The target was an HxlR family DNA-binding transcriptional regulator from Actinomycetes.

Target sequence: MPDYEHTCLIRGDGGQTLRAILDRICNKWTLLVVATLDQGTVRFTDLHQQIPGISQRMLTLTLRHLEHDGLVSRTVHAEVPPRVEYALTPTGKSLIPPALALAGWAIEHLPHIEASRAAHETRDRREPGRPRPTTSPAG

Starting binder sequence: SRDFIRLLRAIRRYVAYLAENGEEPSEDDVSEFLTFLKVLLNRLPPEEYEDGNDIYQAIKAGISSHDAESVLSQLDKWIKLASA

Structure prediction before any mutation:
């Protein structure tokens, strides 16, 4: 099979699929949901409470993507009210080591990143983003 | 466990940095720190879990009481345990 003919996987199926997976994996809510599920099987309401700031809509969307990607399993218990539980699949569990490495890197560099952003914000205030055209009075 | 210790040290350094500037981590940062600390806690060997959980709960309490010194002390304890 020529590699270019499988470029439709890269161009169409493979490329869009890989990019889509990377987009979902690098999503903050995805990493936090996966990290939270490392503890084991968790009810939806408990998961929502354990990730402050996530909306129910965002949690539902995130879990749907993870389920469709085969990273999370969903179980519905017919109770009143219904009990929905989530757990990592083996593939989902394999995402934990890279998530820990990324979190460690991000936190390690937080002070530098914050200082760099603050410095650029100060410079932008002193040197506004618009160039001074030749008609500029400050010119 | 290298990623384990790196994460603990990164959090410890960041909390210390903020405290020296009279600041505290944001609520979102705290939530994210605790989420990843919980991952580390749950990956401890069974014989270490109770001690690790005591440290985890003390970190949560220190954050809630705005006690950066207590948080740093508990992170140092955990780093020492993880390094043993």
């Amino acid at each position: 099979m020529p590699d270019y003919e499988h470029t439709c996987l890269i161009r169409g199926d493979g490329g869009q699929t890989l990019r889509a997976i990377l987009d979902r994996i690098c999503n903050k809510w995805t990493l936090l949901v996966v990290a939270t599920l490392d503890q084991g099987t968790v009810r939806f309401t408990d998961l929502h409470q354990q990730i402050p700031g996530i909306s129910q809509r965002m949690l539902t969307l995130t879990l749907r993507h993870l389920e469709h990607d085969g990273l999370v399993s969903r179980t519905v218990h017919a109770e009143v009210p219904p009990r929905v539980e989530y757990a990592l699949t083996p593939t989902g569990k394999s995402l934990i080591p890279p998530a820990l490495a990324l979190a460690g890197w991000a936190i390690e560099h937080l002070p530098h990143i914050e200082a760099s952003r603050a410095a650029h914000e100060t410079r932008d205030r002193r040197e506004p983003g618009r160039p001074r055209p030749t008609t500029s009075p400050a010119g | 466990s290298r990623d384990f210790i790196r994460l603990l040290r990164a959090i410890r350094r960041y909390v210390a940095y903020l405290a020296e500037n009279g600041e505290e981590p944001s609520e979102d940062d705290v939530s994210e720190f605790l989420t990843f600390l919980k991952v580390l806690l749950n990956r401890l060997p069974p014989e270490e879990y109770e001690d690790g959980n005591d440290i985890y709960q003390a970190i949560k309490a220190g954050i809630s009481s705005h006690d950066a010194e207590s948080v740093l002390s508990q992170l140092d304890k955990w780093i020492k345990l993880a390094s043993a």

All structures and outcomes described here were computed, and none was measured.

The first candidate combined Arg6 to Tyr, in the binder's first helix, with Val39 to Pro, in its second, and was expected to bind more weakly than the starting design. Tyr6 traded a salt bridge with target Glu108 for a hydrogen bond and also lay against target Gly104 and Trp105. Pro39 lost valine's contact with target Leu100. Proline tends to disrupt helices, making it a plausible culprit, although the two effects were not separated.

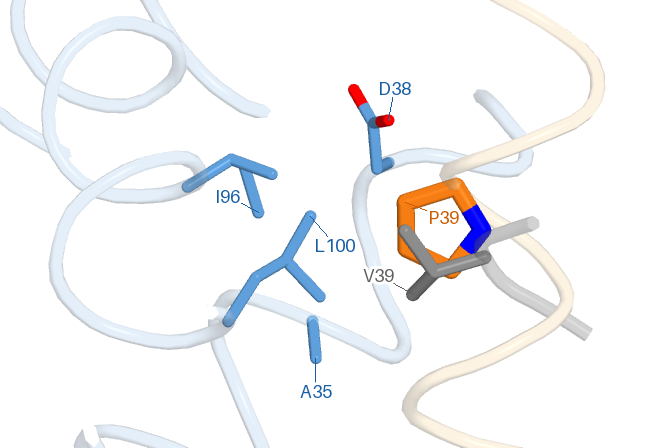
Val39 to Pro beside target Ala35, Asp38, Ile96 and Leu100, with the old side chain in gray, the new one in orange and target residues in blue. In every panel, a dashed line is a polar contact in that particular model; some don't hold up in repeat predictions, and the text doesn't count them.

Under Ile11 to Val, predicted binding was essentially unaffected. Both side chains reached from the first helix to target Ile107, so the extra carbon of isoleucine appeared dispensable. The starting design was retained.

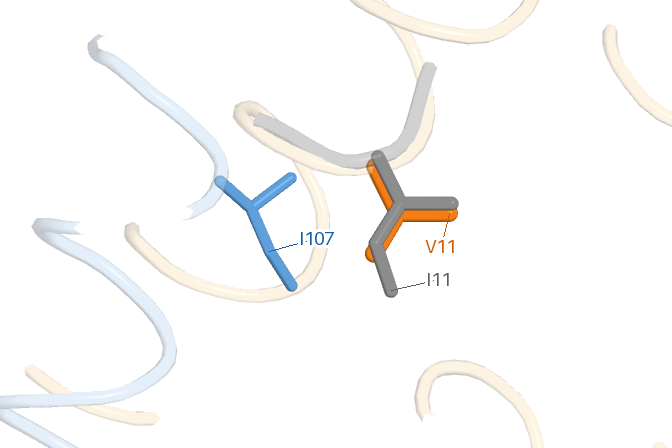
Ile11 to Val beside target Ile107.

For Val39 to Ala, the modelled result was poorer binding. Valine had rested against target Ala35, Asp38 and Leu100, whereas alanine only grazed them. Since alanine suits helices well, the loss probably reflected an underfilled space at the interface.

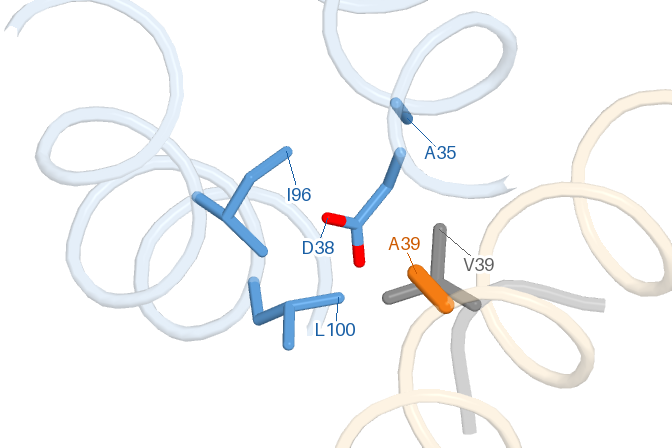
Val39 to Ala beside target Ala35, Asp38, Ile96 and Leu100.

Together, Arg6 to Leu, Leu7 to Asn, Phe36 to Met and Arg43 to Lys were predicted to strongly disfavor complex formation. The original residues had supplied salt bridges to target Glu108 and Asp38 and nonpolar contacts around target Ala103. The candidate could not be placed reliably on the target, so its new contacts were unknown. Disturbing both binding helices at once may have removed too much support.

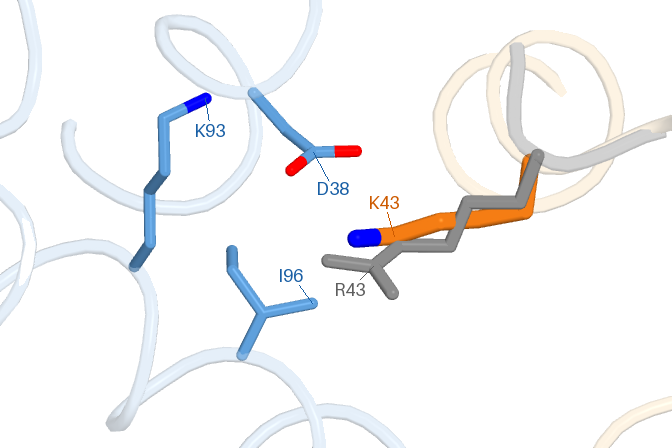
Arg43 to Lys, with the candidate overlaid on the earlier design's pose, beside target Asp38, Lys93 and Ile96.

A candidate carrying Arg6 to Tyr, Leu7 to Phe, Glu32 to Ile and Thr35 to Ile was computed to have enhanced affinity. Tyr6 lay against target Gly104 and hydrogen-bonded to target Glu108. Where leucine had reached only target Ala103, Phe7 also covered Leu100, Gly104 and Ile107; small alanine and glycine residues leave room on a helix surface for such a ring. In the second helix, Ile32 and Ile35 replaced polar side chains facing target Leu32 and Ala35, respectively. Binder Phe36 also gained contact with target Ala99 and Leu100. Better nonpolar coverage was a likely explanation, though no single mutation could be credited. All four were carried forward.

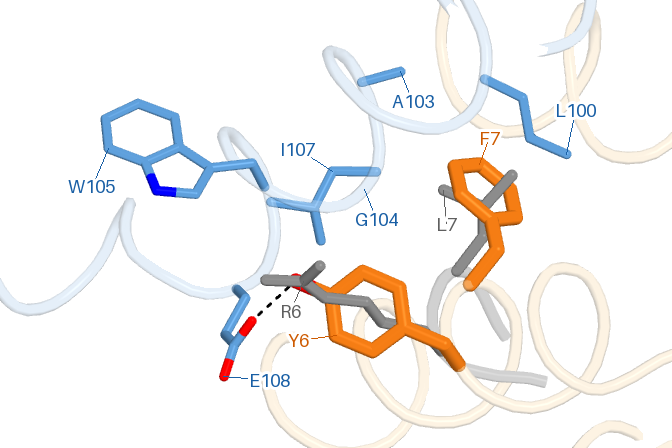
Leu7 to Phe and Arg6 to Tyr beside target Leu100, Ala103, Gly104, Trp105, Ile107 and Glu108.

With Arg13 to Lys and Ile35 to Met, binding was expected to deteriorate relative to the best design so far. Position 13, in the first helix, lost a marginal contact with target Glu108. Met35 reached beyond target Ala35 to Leu32 and Ile51, but binder Leu40 lost contact with target Leu100. The flexible methionine may have fitted less snugly despite its longer reach.

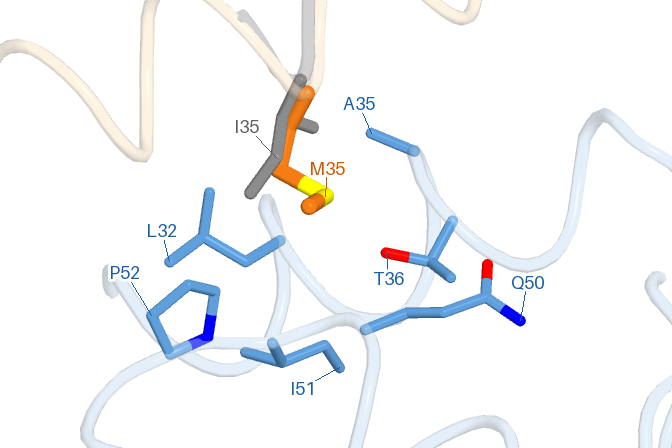
Ile35 to Met beside target Leu32, Ala35, Thr36, Gln50, Ile51 and Pro52.

Asp3 to Pro left the expected binding on par with that of the best design so far and was not adopted. Neither residue made a lasting contact with the target, and proline is usually tolerated near the beginning of a helix.

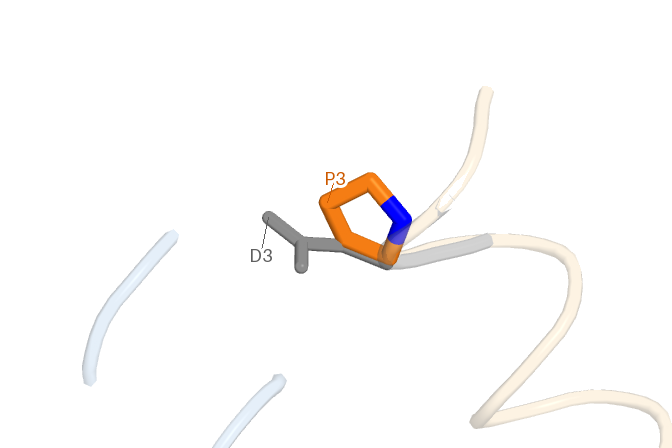
Asp3 to Pro, with no target residue close enough to be drawn.

Under the combination of Tyr6 to His, Ile11 to Tyr, Tyr14 to Leu and Phe36 to Val, predicted binding was much worse. His6 lost the hydrogen bond to target Glu108, and Tyr11 reached only target Ile107, as isoleucine had. Leu14 kept target Ile107 and Leu110 but lost Pro111. Val36 retained target Leu100 while giving up Ala35, Ala99 and Ala103. Binder Phe7 and Phe33 lost contacts too, suggesting that shrinking several aromatic residues had loosened the whole interface.

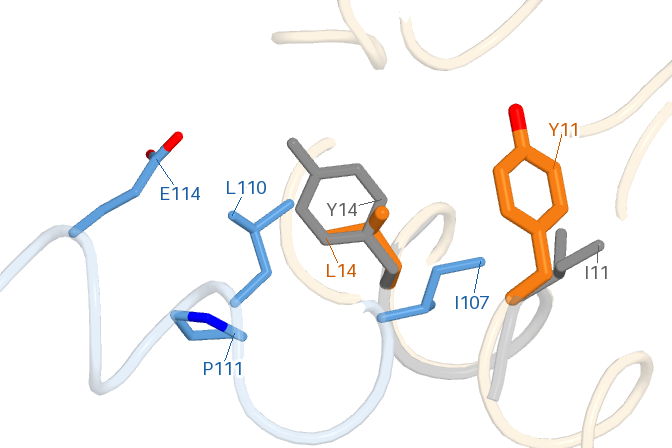
Tyr14 to Leu and Ile11 to Tyr beside target Ile107, Leu110, Pro111 and Glu114.

For Arg13 to Asn with Tyr49 to Phe, the modelled result was improved binding, and both were carried forward. Asn13 gave up arginine's slight contact with target Glu108, and position 49, in the third helix, had no stable target contact before or after. The contacts did not explain the gain.

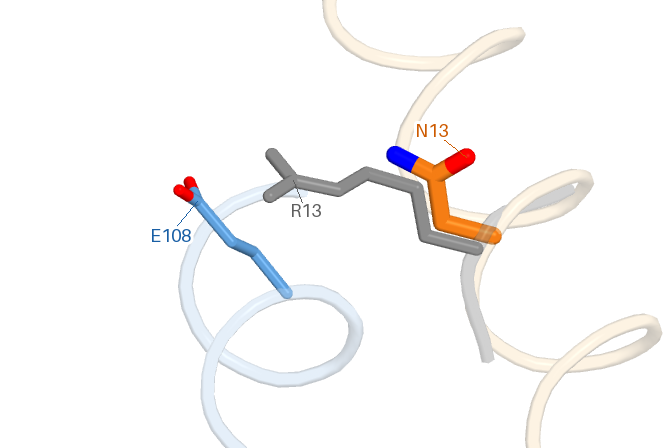
Arg13 to Asn beside target Glu108.

Tyr6 to Lys with Phe7 to Gln was predicted to disfavor complex formation. Although its charge complemented target Glu108, Lys6 formed no persistent contact. Gln7 merely brushed target Leu100, Ala101 and Gly104. Flexible polar side chains appeared to be poor substitutes for two rings on this largely nonpolar surface.

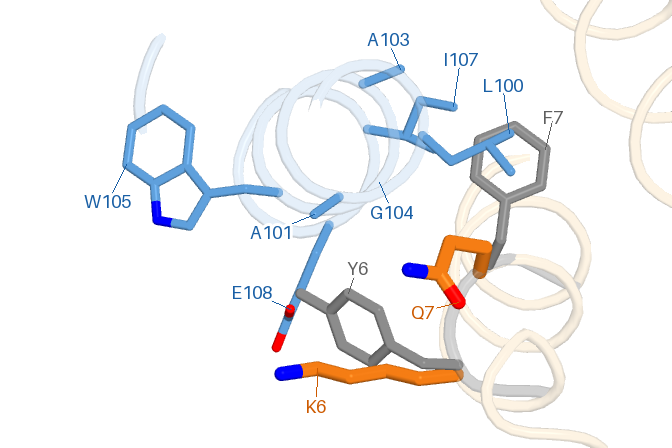
Phe7 to Gln and Tyr6 to Lys beside target Leu100, Ala101, Ala103, Gly104, Trp105, Ile107 and Glu108.

Asp51 to Glu was computed to preserve affinity and was not kept. This third-helix position retained its charge and remained out of contact with the target. Binder Arg43 lost its contact with target Ile96 at no evident cost.

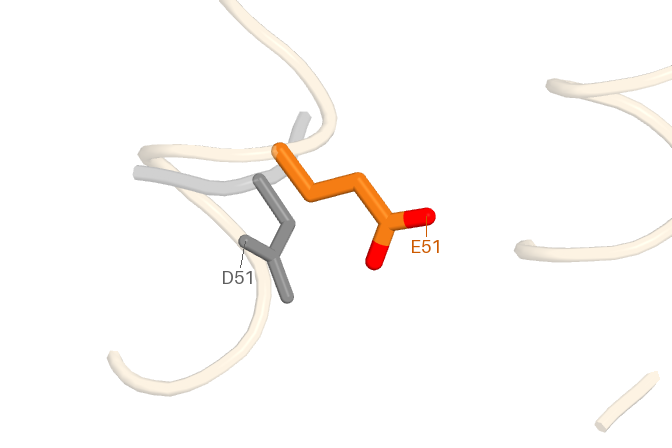
Asp51 to Glu, with no target residue near enough to be shown.

A candidate with Phe7 to Leu, Ala10 to Lys, Asn21 to Arg and Val39 to Pro was expected to bind far more weakly than the best design so far. Leu7 fell back to target Ala103 alone. Lys10 formed a salt bridge with target Glu108, but binder Tyr6 lost its hold on that residue, perhaps through competition. Position 21 remained away from the target. Pro39 exchanged target Ala35 for Gln39, and binder Leu40 lost target Leu100. The new salt bridge apparently could not offset these losses.

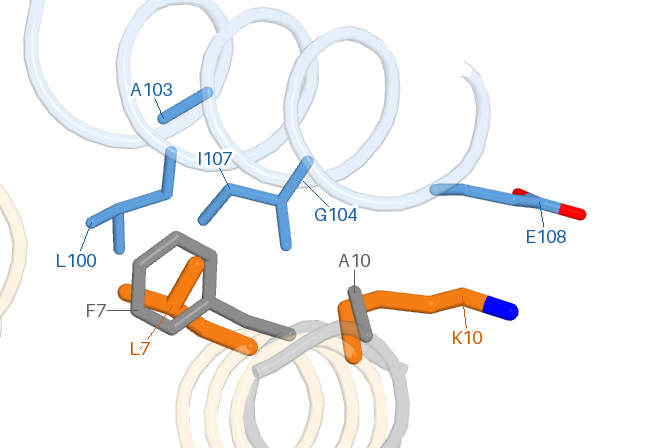
Phe7 to Leu and Ala10 to Lys beside target Leu100, Ala103, Gly104, Ile107 and Glu108.

Under Ala10 to Gln, Ile11 to Val, Ser31 to Ala and Val39 to Leu, predicted binding was much worse. Val11 still grazed target Ile107, and Ala31 preserved the contact with target Pro52. Gln10 added target Gly104 to its neighbors and Leu39 added target Ile96, while binder Phe4 and Arg43 each lost a contact. Because Val11 alone had been neutral earlier, crowding by the larger residues at 10 or 39 was a reasonable but unproven explanation.

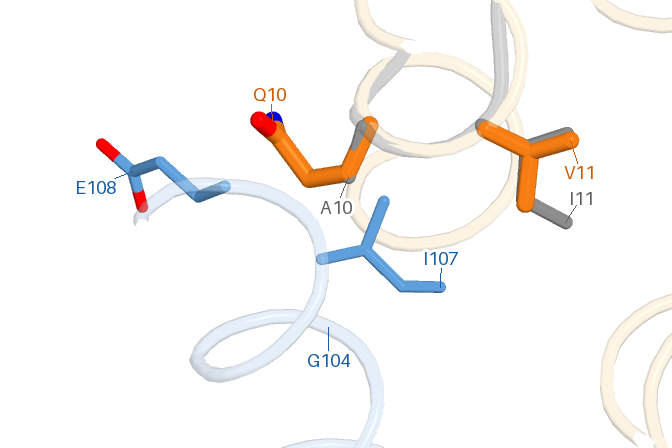
Ala10 to Gln and Ile11 to Val beside target Gly104, Ile107 and Glu108.

For Asn42 to Thr with Arg43 to Lys, both in the second helix, the modelled result was poorer binding. Thr42 gained a hydrogen bond to target Asp38. Lys43 kept the salt bridge to that residue but lost target Ile96. That loss had been harmless before, so the contacts offered no clear explanation. Lysine's ammonium group may have paired less well with aspartate than arginine's broad guanidinium did.

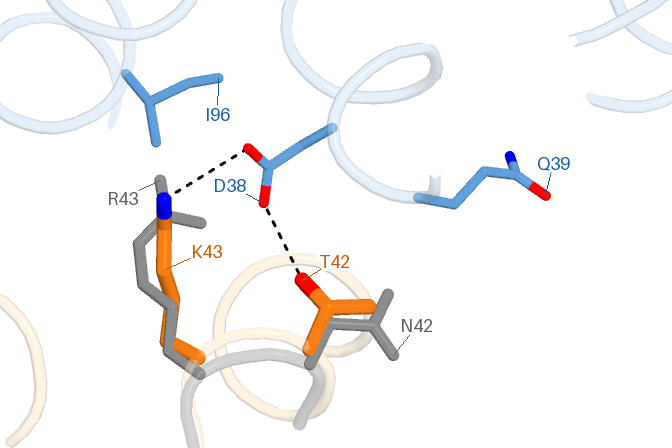
Arg43 to Lys and Asn42 to Thr beside target Asp38, Gln39 and Ile96.

Phe4 to Ser was predicted to favor complex formation and was carried forward. Phenylalanine, near the start of the first helix, had touched target Leu100, whereas serine made no stable contact, and binder Arg43 lost target Ile96. Contacts alone did not account for the gain, although removing the ring may have let neighboring residues settle better.

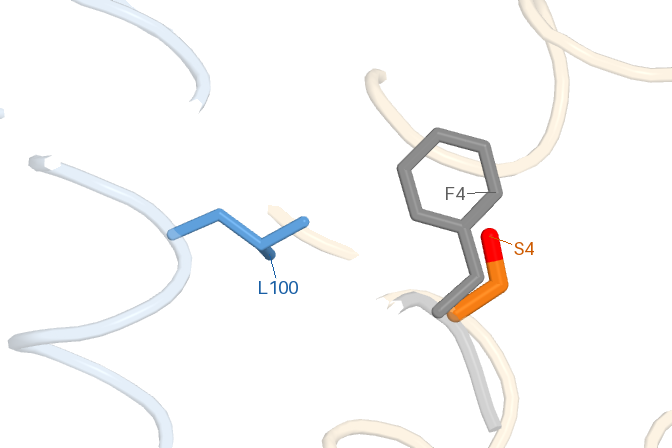
Phe4 to Ser beside target Leu100.

Asp3 to Pro, tested again with Ser4 in place, was computed to preserve affinity and was not adopted. Aspartate had only skimmed target Leu100, and losing that contact seemed immaterial.

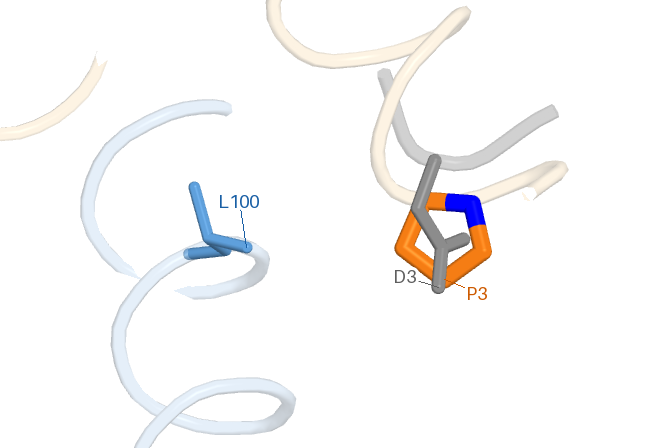
Asp3 to Pro beside target Leu100.

The best design overall carried Phe4 to Ser, Arg6 to Tyr, Leu7 to Phe, Arg13 to Asn, Glu32 to Ile, Thr35 to Ile and Tyr49 to Phe. It was predicted to bind far better than the starting design, with a confidently modelled interface.

Final binder sequence: SRDSIYFLRAIRNYVAYLAENGEEPSEDDVSIFLIFLKVLLNRLPPEEFEDGNDIYQAIKAGISSHDAESVLSQLDKWIKLASA

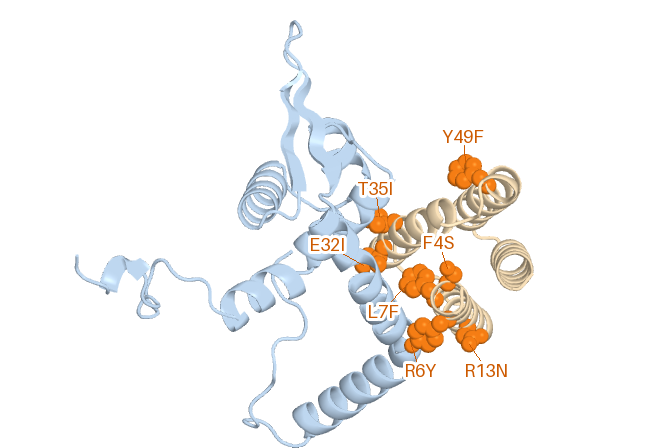
The whole final complex, with the target in pale blue, the binder in pale orange and side chains that differ from the start as orange spheres.

The predictions favored a largely nonpolar two-helix face with polar anchors at its edges. On the binder's first helix, the preferred residues were aromatic: Tyr6 hydrogen-bonded to target Glu108, Phe7 spread from target Leu100 to Ile107, and Tyr14 lay against target Ile107, Leu110 and Pro111. A small residue was favored at 10 and serine over phenylalanine at 4, while 11 accepted isoleucine or valine. On the second helix, the favored arrangement placed branched nonpolar residues at 32, 35 and 39 against target Leu32 and Ala35, Phe36 across target Ala35, Ala99, Leu100 and Ala103, and Arg43 opposite target Asp38.

The predictions argued against alanine at binder position 39. Less certainly, since these changes came in groups, they disfavored proline or leucine there, long side chains at 10, methionine at 35, lysine at 43, and smaller or polar replacements for the aromatic residues at 6, 7, 14 and 36. Overall, they appeared to reward close fit more than added contacts.